Designing a minibinder against a bacterial DUF1905 protein

The target was a DUF1905 domain-containing protein from bacteria.

Target sequence: MKEPGINYQFSAKVCHHSSSPEMPGWMLVLLPKKLSFEIRKLFKELEEGWGRMKVIAQIGKSEWRTAIWFDTKQGTYLLPIKAEIRKKEQIVKDQVVNIVIMINI

Starting binder sequence: QSREEILERLFRKFMRELERFVERLAREYGLSRSEFRELKAFAVEELAAAYFFMQNEPQRINEEALRDFFREMVRDIKEELRERVQ

In silico complex, binder last:
Amino acid sequence: MKEPGINYQFSAKVCHHSSSPEMPGWMLVLLPKKLSFEIRKLFKELEEGWGRMKVIAQIGKSEWRTAIWFDTKQGTYLLPIKAEIRKKEQIVKDQVVNIVIMINI
Amino acid sequence: QSREEILERLFRKFMRELERFVERLAREYGLSRSEFRELKAFAVEELAAAYFFMQNEPQRINEEALRDFFREMVRDIKEELRERVQ
């Protein structure tokens, strides 16, 4: 029997970021700092390069494969929310959303 | 050249390669114009996020690591598309 993954639930405000005018922007949420440290403590060995860790994310009715990334400057994981999910769940900048992340799956 | 300049150059190269790859997938699977735009947006947004995080740790930048990341992106895009067209 395969061990089940671990679920984490949190609420976060949707933010926009753009690295430069020539790079497209992206939309994201920050995981809470305490949750980020707990996840990293437990699952650091699953991190790929640049703090990337594959997860399954859920917002509303949508569930999708994606990744969280550890931002060393903020000390939190960041979760990108792809355009398809934003369209399906009618997510806009500054909206607070409830998110479930499933790790180790 | 600085590591930031190397990163920018490699990401521009990978951006072009990714766009060509998504175009090939769109033809292979007969995607509509709307479906193609959504798949391209997905790929481009993933690369933009990666660029941000790689800029934060430039000491880890090298062609092998970026190639491995790109390979994973290609695999993820194929898997996503297969799940949609089943």

Every structure and binding outcome here came from prediction, not measurement.

The first candidate put Y51I into helix 2 of the starting design, the initial template, and was expected to leave affinity about the same. The tyrosine had rested against target S19 and M23, while isoleucine kept only M23. The aromatic ring and hydroxyl therefore seemed dispensable, but with nothing gained, the mutation was not kept.

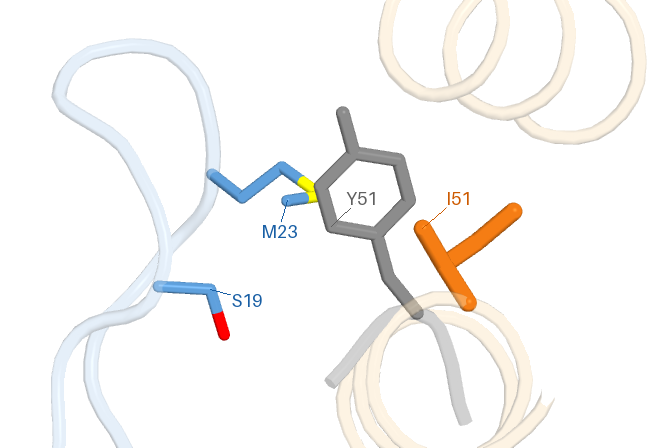
Binder mutation Y51I, with the old side chain in gray, the new one in orange, and target S19 and M23 in blue. Only one of the repeated predictions is pictured each time, with dashes for its possible hydrogen bonds; some don't hold up in repeat predictions, and the text doesn't count them.

F69Y, in helix 3, was expected neither to help nor to hurt. The phenylalanine had lain against target W69, whereas the tyrosine lay against target W50 and R52. Elsewhere, binder E45 lost its hydrogen bond to the backbone of target A83, and binder R60 gained one to the backbone of target F70. These exchanges may have balanced out, and the template stayed.

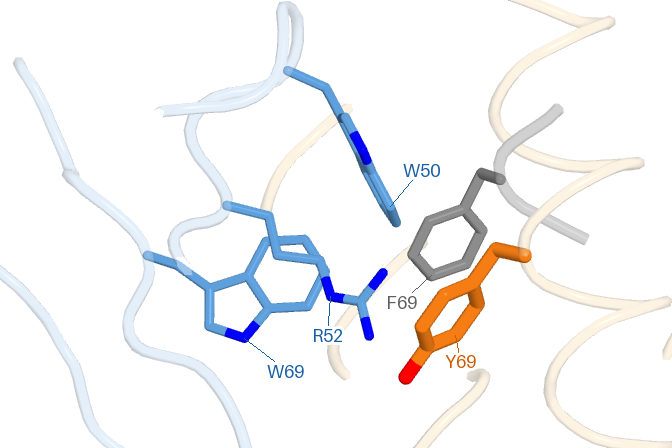
Binder mutation F69Y with target W50, R52 and W69.

The pair Y51L/E57S was expected to reduce affinity. In the template, Y51 had touched target S19 and M23, and E57, in the loop after helix 2, had leaned on target W50. The candidate could not be placed reliably on the target, so its contacts were unknown, and this result alone could not assign the loss to either mutation.

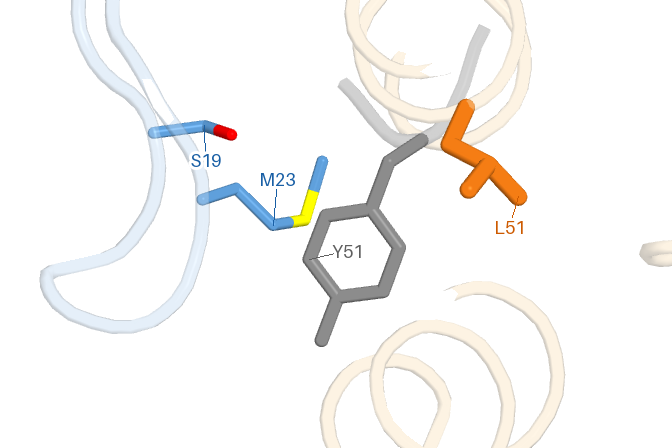
The site of binder mutation Y51L with target S19 and M23.

Next came F42V/D76A, which was expected to hurt badly. F42 in helix 2 had lain against target K82, and D76 in helix 3 had formed salt bridges with target R52 and K54. No dependable model of the new complex emerged. Removing a negative charge from beside basic residues was a plausible cause, but so was replacing a broad ring with a short valine.

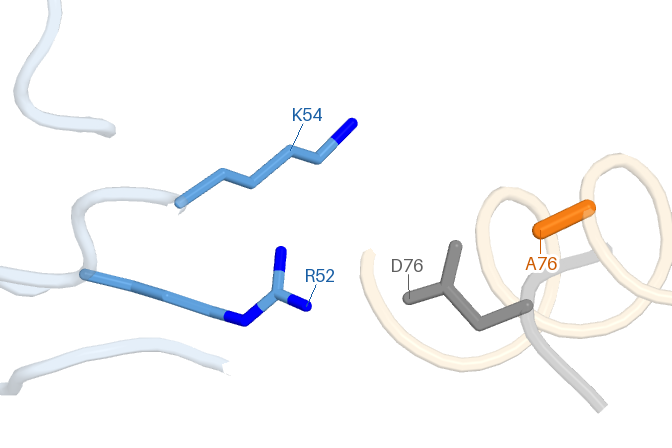
The site of binder mutation D76A with target R52 and K54.

On its own, Y51L was expected to reduce affinity, so the earlier Y51L/E57S loss did not require E57S. The binding position was again uncertain, leaving the fate of the contacts with target S19 and M23 unknown. Loss of the ring could not be the whole reason, since isoleucine had been tolerated. The different branching of leucine may have mattered, though no contacts showed how.

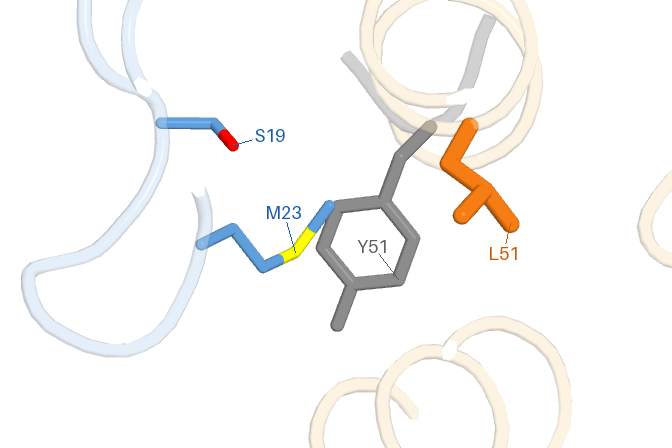
Binder mutation Y51L, shown with target S19 and M23.

With A50D in helix 2, little change in affinity was expected. The aspartate kept alanine's contact with target W69 and added a salt bridge to target R52. However, the binder shifted, losing the salt bridges from its R12 to target E22 and from its E45 to target R86. The new charge pair was apparently offset elsewhere, and it was not adopted.

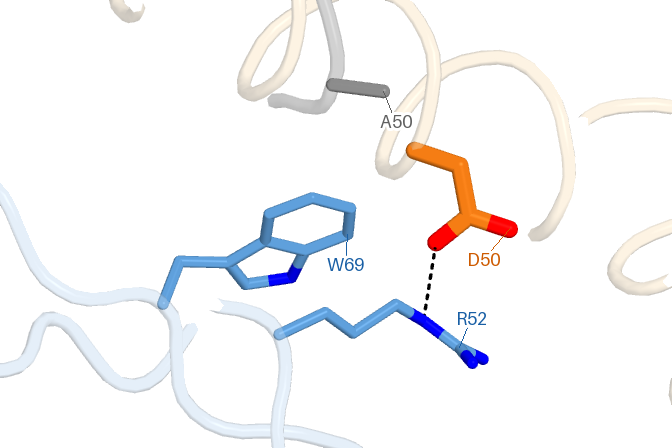
Binder mutation A50D with target R52 and W69.

M54V/R60F was expected to hurt. Both M54, late in helix 2, and R60, in the following loop, had pressed against target W50, and the candidate had no trustworthy bound pose. Long, flexible side chains can mold themselves to a tryptophan ring, which a short valine or a stiff phenylalanine may have done less well here. The two effects were not separated.

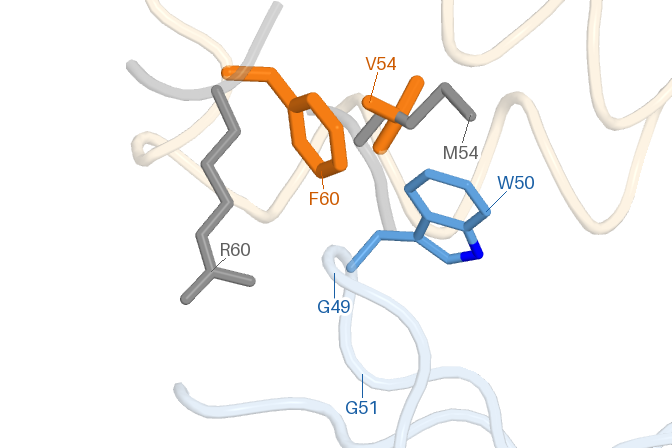
The sites of binder mutations M54V/R60F with target G49, W50 and G51.

The helix 3 mutation L66A was expected to enhance affinity greatly, and this candidate became the template. The leucine had made no consistent contact with the target, and the alanine only grazed target W50, so direct contact did not explain the gain. The binder as a whole moved: its E45 settled against target W26 and K82, and its F53 reached target L28, while its F42 left target K82 and its V44 left target P24. Trimming a bulky side chain probably allowed a better seating of the helices, a reminder that residues outside the contact surface can shape it.

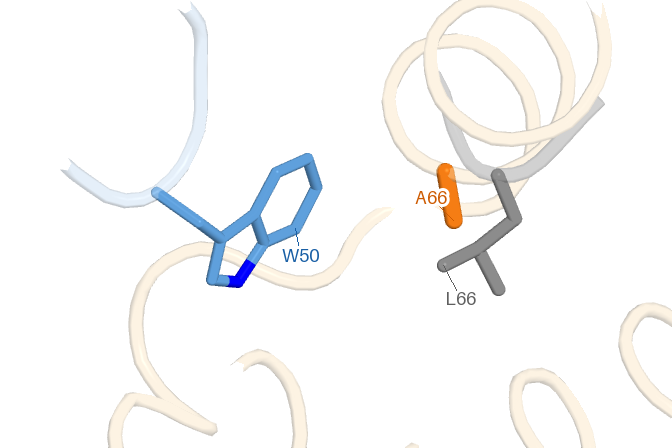
Binder mutation L66A with target W50.

On the L66A template, E8R/E45M was expected to reduce affinity sharply. Position 8 in helix 1 had no stable target contact before or after. E45 in helix 2 had fitted against target W26, K82 and A83 and hydrogen-bonded to the A83 backbone. Methionine touched target W26, P80 and K82 but lost that bond, and as the binder shifted, its F53 left target L28 and P80. The missing carboxylate was the likelier cause, although E45M was not tested alone.

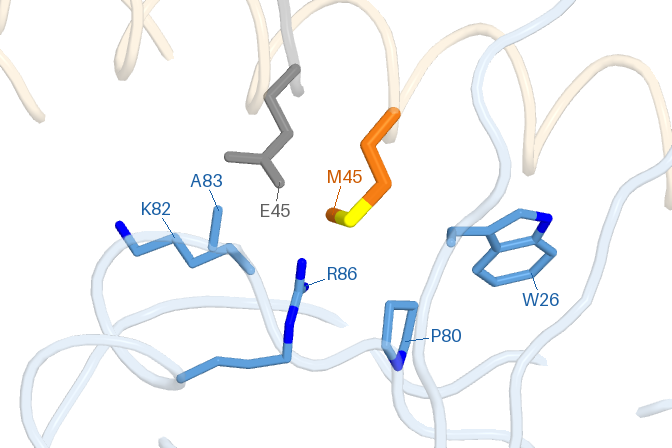
Binder mutation E45M with target W26, P80, K82, A83 and R86.

F52Y/E80A was expected to make little difference. In helix 2, F52 had contacted target H17, S19 and W26; the tyrosine kept H17 and W26 and added a hydrogen bond to H17. In helix 3, E80 had only brushed target R65, and alanine made no lasting contact. Both mutations seemed tolerable in combination, but the template was unchanged.

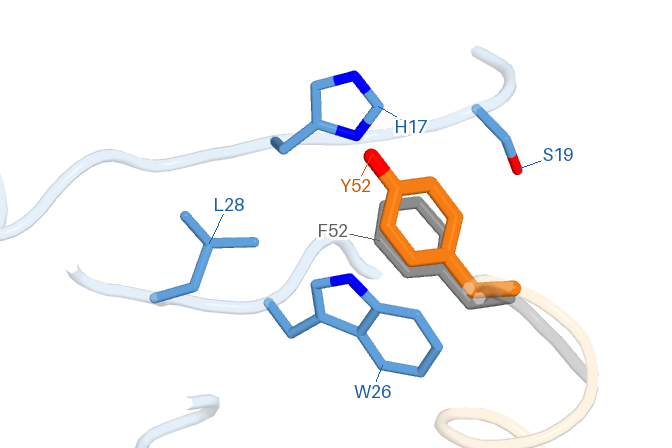
Binder mutation F52Y with target H17, S19, W26 and L28.

A candidate carrying E45W/A66W was expected to hurt severely, and it could not be positioned with confidence. Tryptophan at 45 removed the carboxylate that had bonded to the backbone of target A83. Tryptophan at 66 put bulk near target W50, where shrinking the side chain had been favorable. Either could have disturbed the fit.

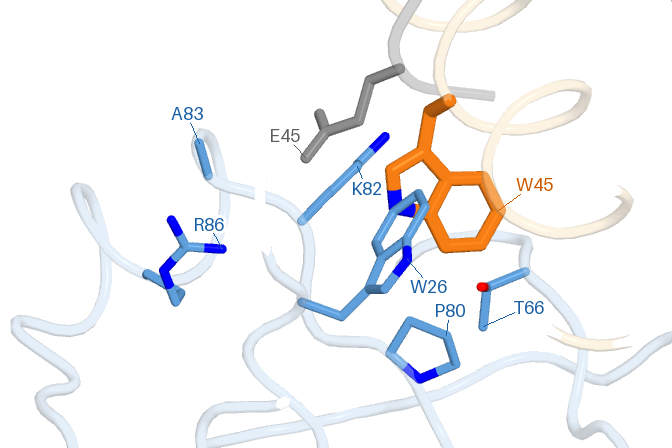
The site of binder mutation E45W with target W26, P80, K82, A83 and R86.

For E45D/F52A, affinity was expected to fall steeply. Aspartate kept the charge of glutamate but, being one carbon shorter, only skimmed target W26 and A83 and made no backbone hydrogen bond. Alanine at 52 kept target W26 but lost H17 and S19. Both mutations thinned the contacts of helix 2, suggesting that reach mattered at one or both positions.

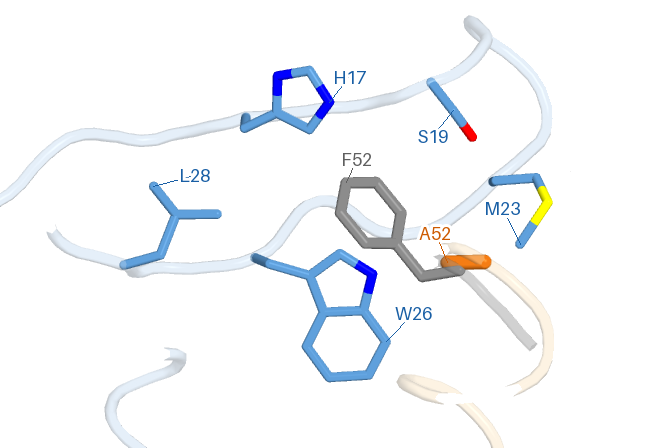
Binder mutation F52A with target H17, S19, M23, W26 and L28.

I61G/D76Q was expected to reduce affinity greatly. Loop residue I61 had lightly touched target W50, and D76 had formed a salt bridge with target K54. The new complex was too uncertain for its contacts to be read. Glycine may have loosened the loop, and neutral glutamine could not preserve the charge pair. As with F42V/D76A, the loss of D76 came with a second mutation that might have been responsible.

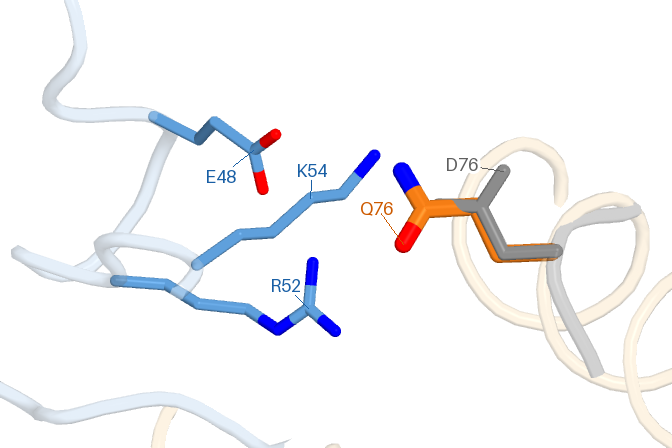
Binder mutation D76Q, laid onto the template's pose, with target E48, R52 and K54.

Affinity was expected to hold roughly steady with F53M in helix 2. The phenylalanine had sat in a hydrophobic patch formed by target L28, W69, L78 and P80. Methionine touched target W69 and D71, while binder F42 regained target K82 and binder A49 reached target W69. A flexible hydrophobic residue could apparently stand in for the ring as other contacts adjusted. The template kept F53.

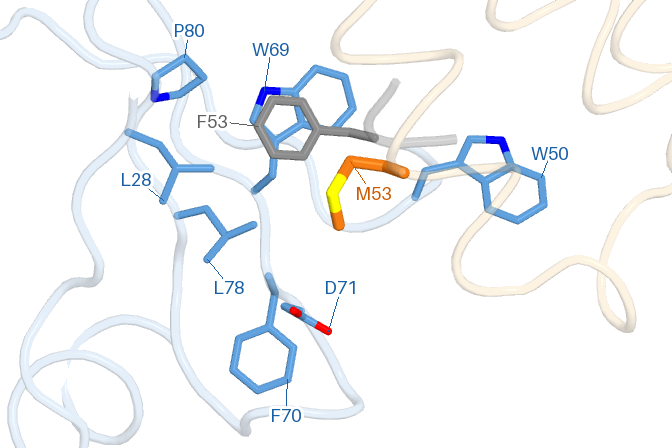
Binder mutation F53M with target residues including L28, W69, D71, L78 and P80.

The combination F52Y/E57Y was expected to help, and both mutations joined L66A in the template. Y52 retained the phenylalanine's contacts, added target S18, and hydrogen-bonded to the side chain of target H17 and the backbone of H17 and S19. In the loop, E57 had touched target W50 and hydrogen-bonded to target T72, but it had also sat near the like charge of target D71. Y57 gave up those hydrogen bonds and that repulsion, bonded to target R40, and lay against target W50, G51 and T72. Binder P58 also closed onto target T72, and binder Q59 and I61 onto target W50.

Because F52Y had brought no gain alongside E80A, E57Y was a tempting explanation. It was never tested alone, however, and Y52 was more extensively bonded here, so the credit belonged to the pair.

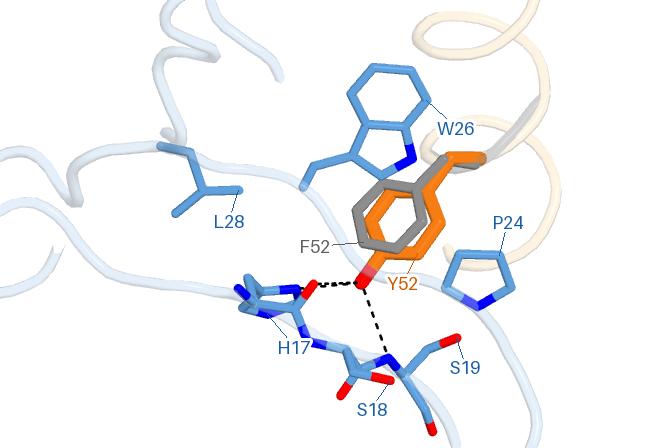
Binder mutation F52Y with target H17, S18, S19, P24, W26 and L28.

Made from this template, Y52H/E72T was expected to hurt considerably. Histidine kept target W26 and a hydrogen bond to target S19 but lost H17 and S18. Threonine at 72 in helix 3 removed a negative charge near target E48 and made no regular contact. The binder shifted, drawing its E45 and A48 away from target W26. Since relieving a repulsion should be benign, the shorter reach of histidine was the more plausible cause, though not an isolated one.

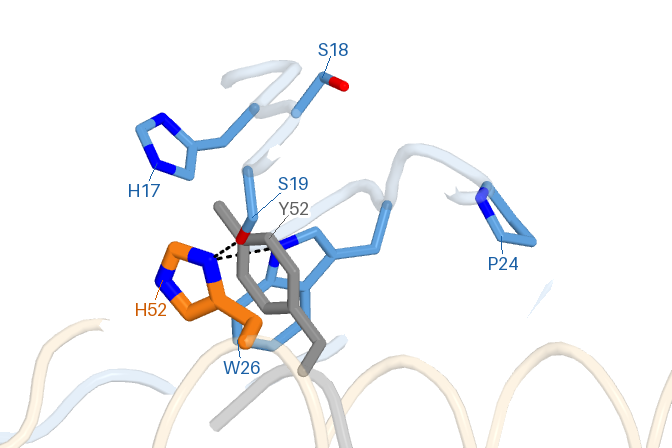
Binder mutation Y52H with target H17, S18, S19, P24 and W26.

E45M/E83R was expected to reduce affinity by a wide margin. Methionine touched target W26 and P80 but again lacked the bond to the A83 backbone. In helix 3, E83R turned a salt bridge with target R65 into a meeting of positive charges. The binder moved, its Y52 losing a hydrogen bond to target H17 and its F53 parting from target L28 and P80. Both mutations could have contributed, and neither was kept.

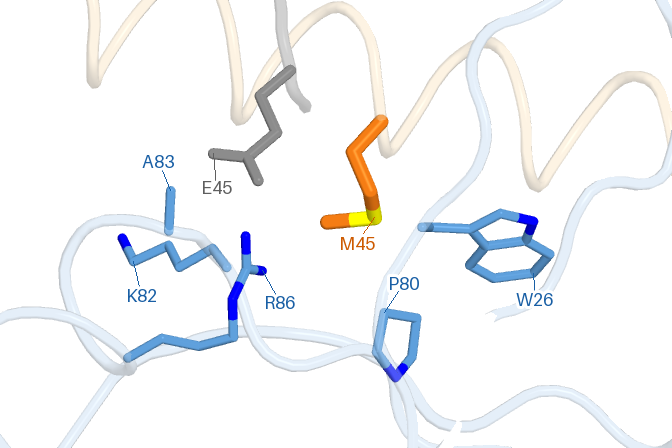
Binder mutation E45M beside target W26, P80, K82, A83 and R86.

The best design overall carried F52Y/E57Y/L66A, which together were expected to enhance affinity greatly over the start, and its interface was predicted with confidence.

Final binder sequence: QSREEILERLFRKFMRELERFVERLAREYGLSRSEFRELKAFAVEELAAAYYFMQNYPQRINEEAARDFFREMVRDIKEELRERVQ

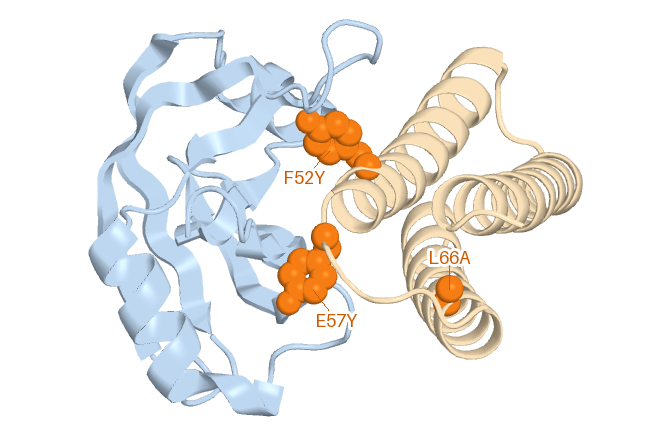
The whole final complex, with the target in pale blue, the binder in pale orange, and the side chains changed by F52Y/E57Y/L66A as orange spheres.

The predictions favored a binder whose helix 2 covered target W26 and W69, with small alanines at 48 to 50 and hydrogen bonds on either side. At binder position 45 they favored glutamate, long enough to reach the backbone of target A83. At 52 they favored a large aromatic residue, with tyrosine able to bond to target H17 and S19. Position 53 suited a hydrophobic side chain, either phenylalanine or methionine. Around target W50, the best arrangement used binder M54, Y57, Q59, I61 and an aromatic residue at 69, together with alanine at 66, the only mutation to give a gain by itself. On helix 3, acidic D76 and E83 matched target K54 and R65.

The predictions argued against leucine at binder position 51 and bulk at 66. On the less certain evidence of paired mutations, they also argued against replacing E45, shrinking the aromatic residue at 52, exchanging M54 and R60 for valine and phenylalanine, and removing or reversing the negative charges at 76 and 83.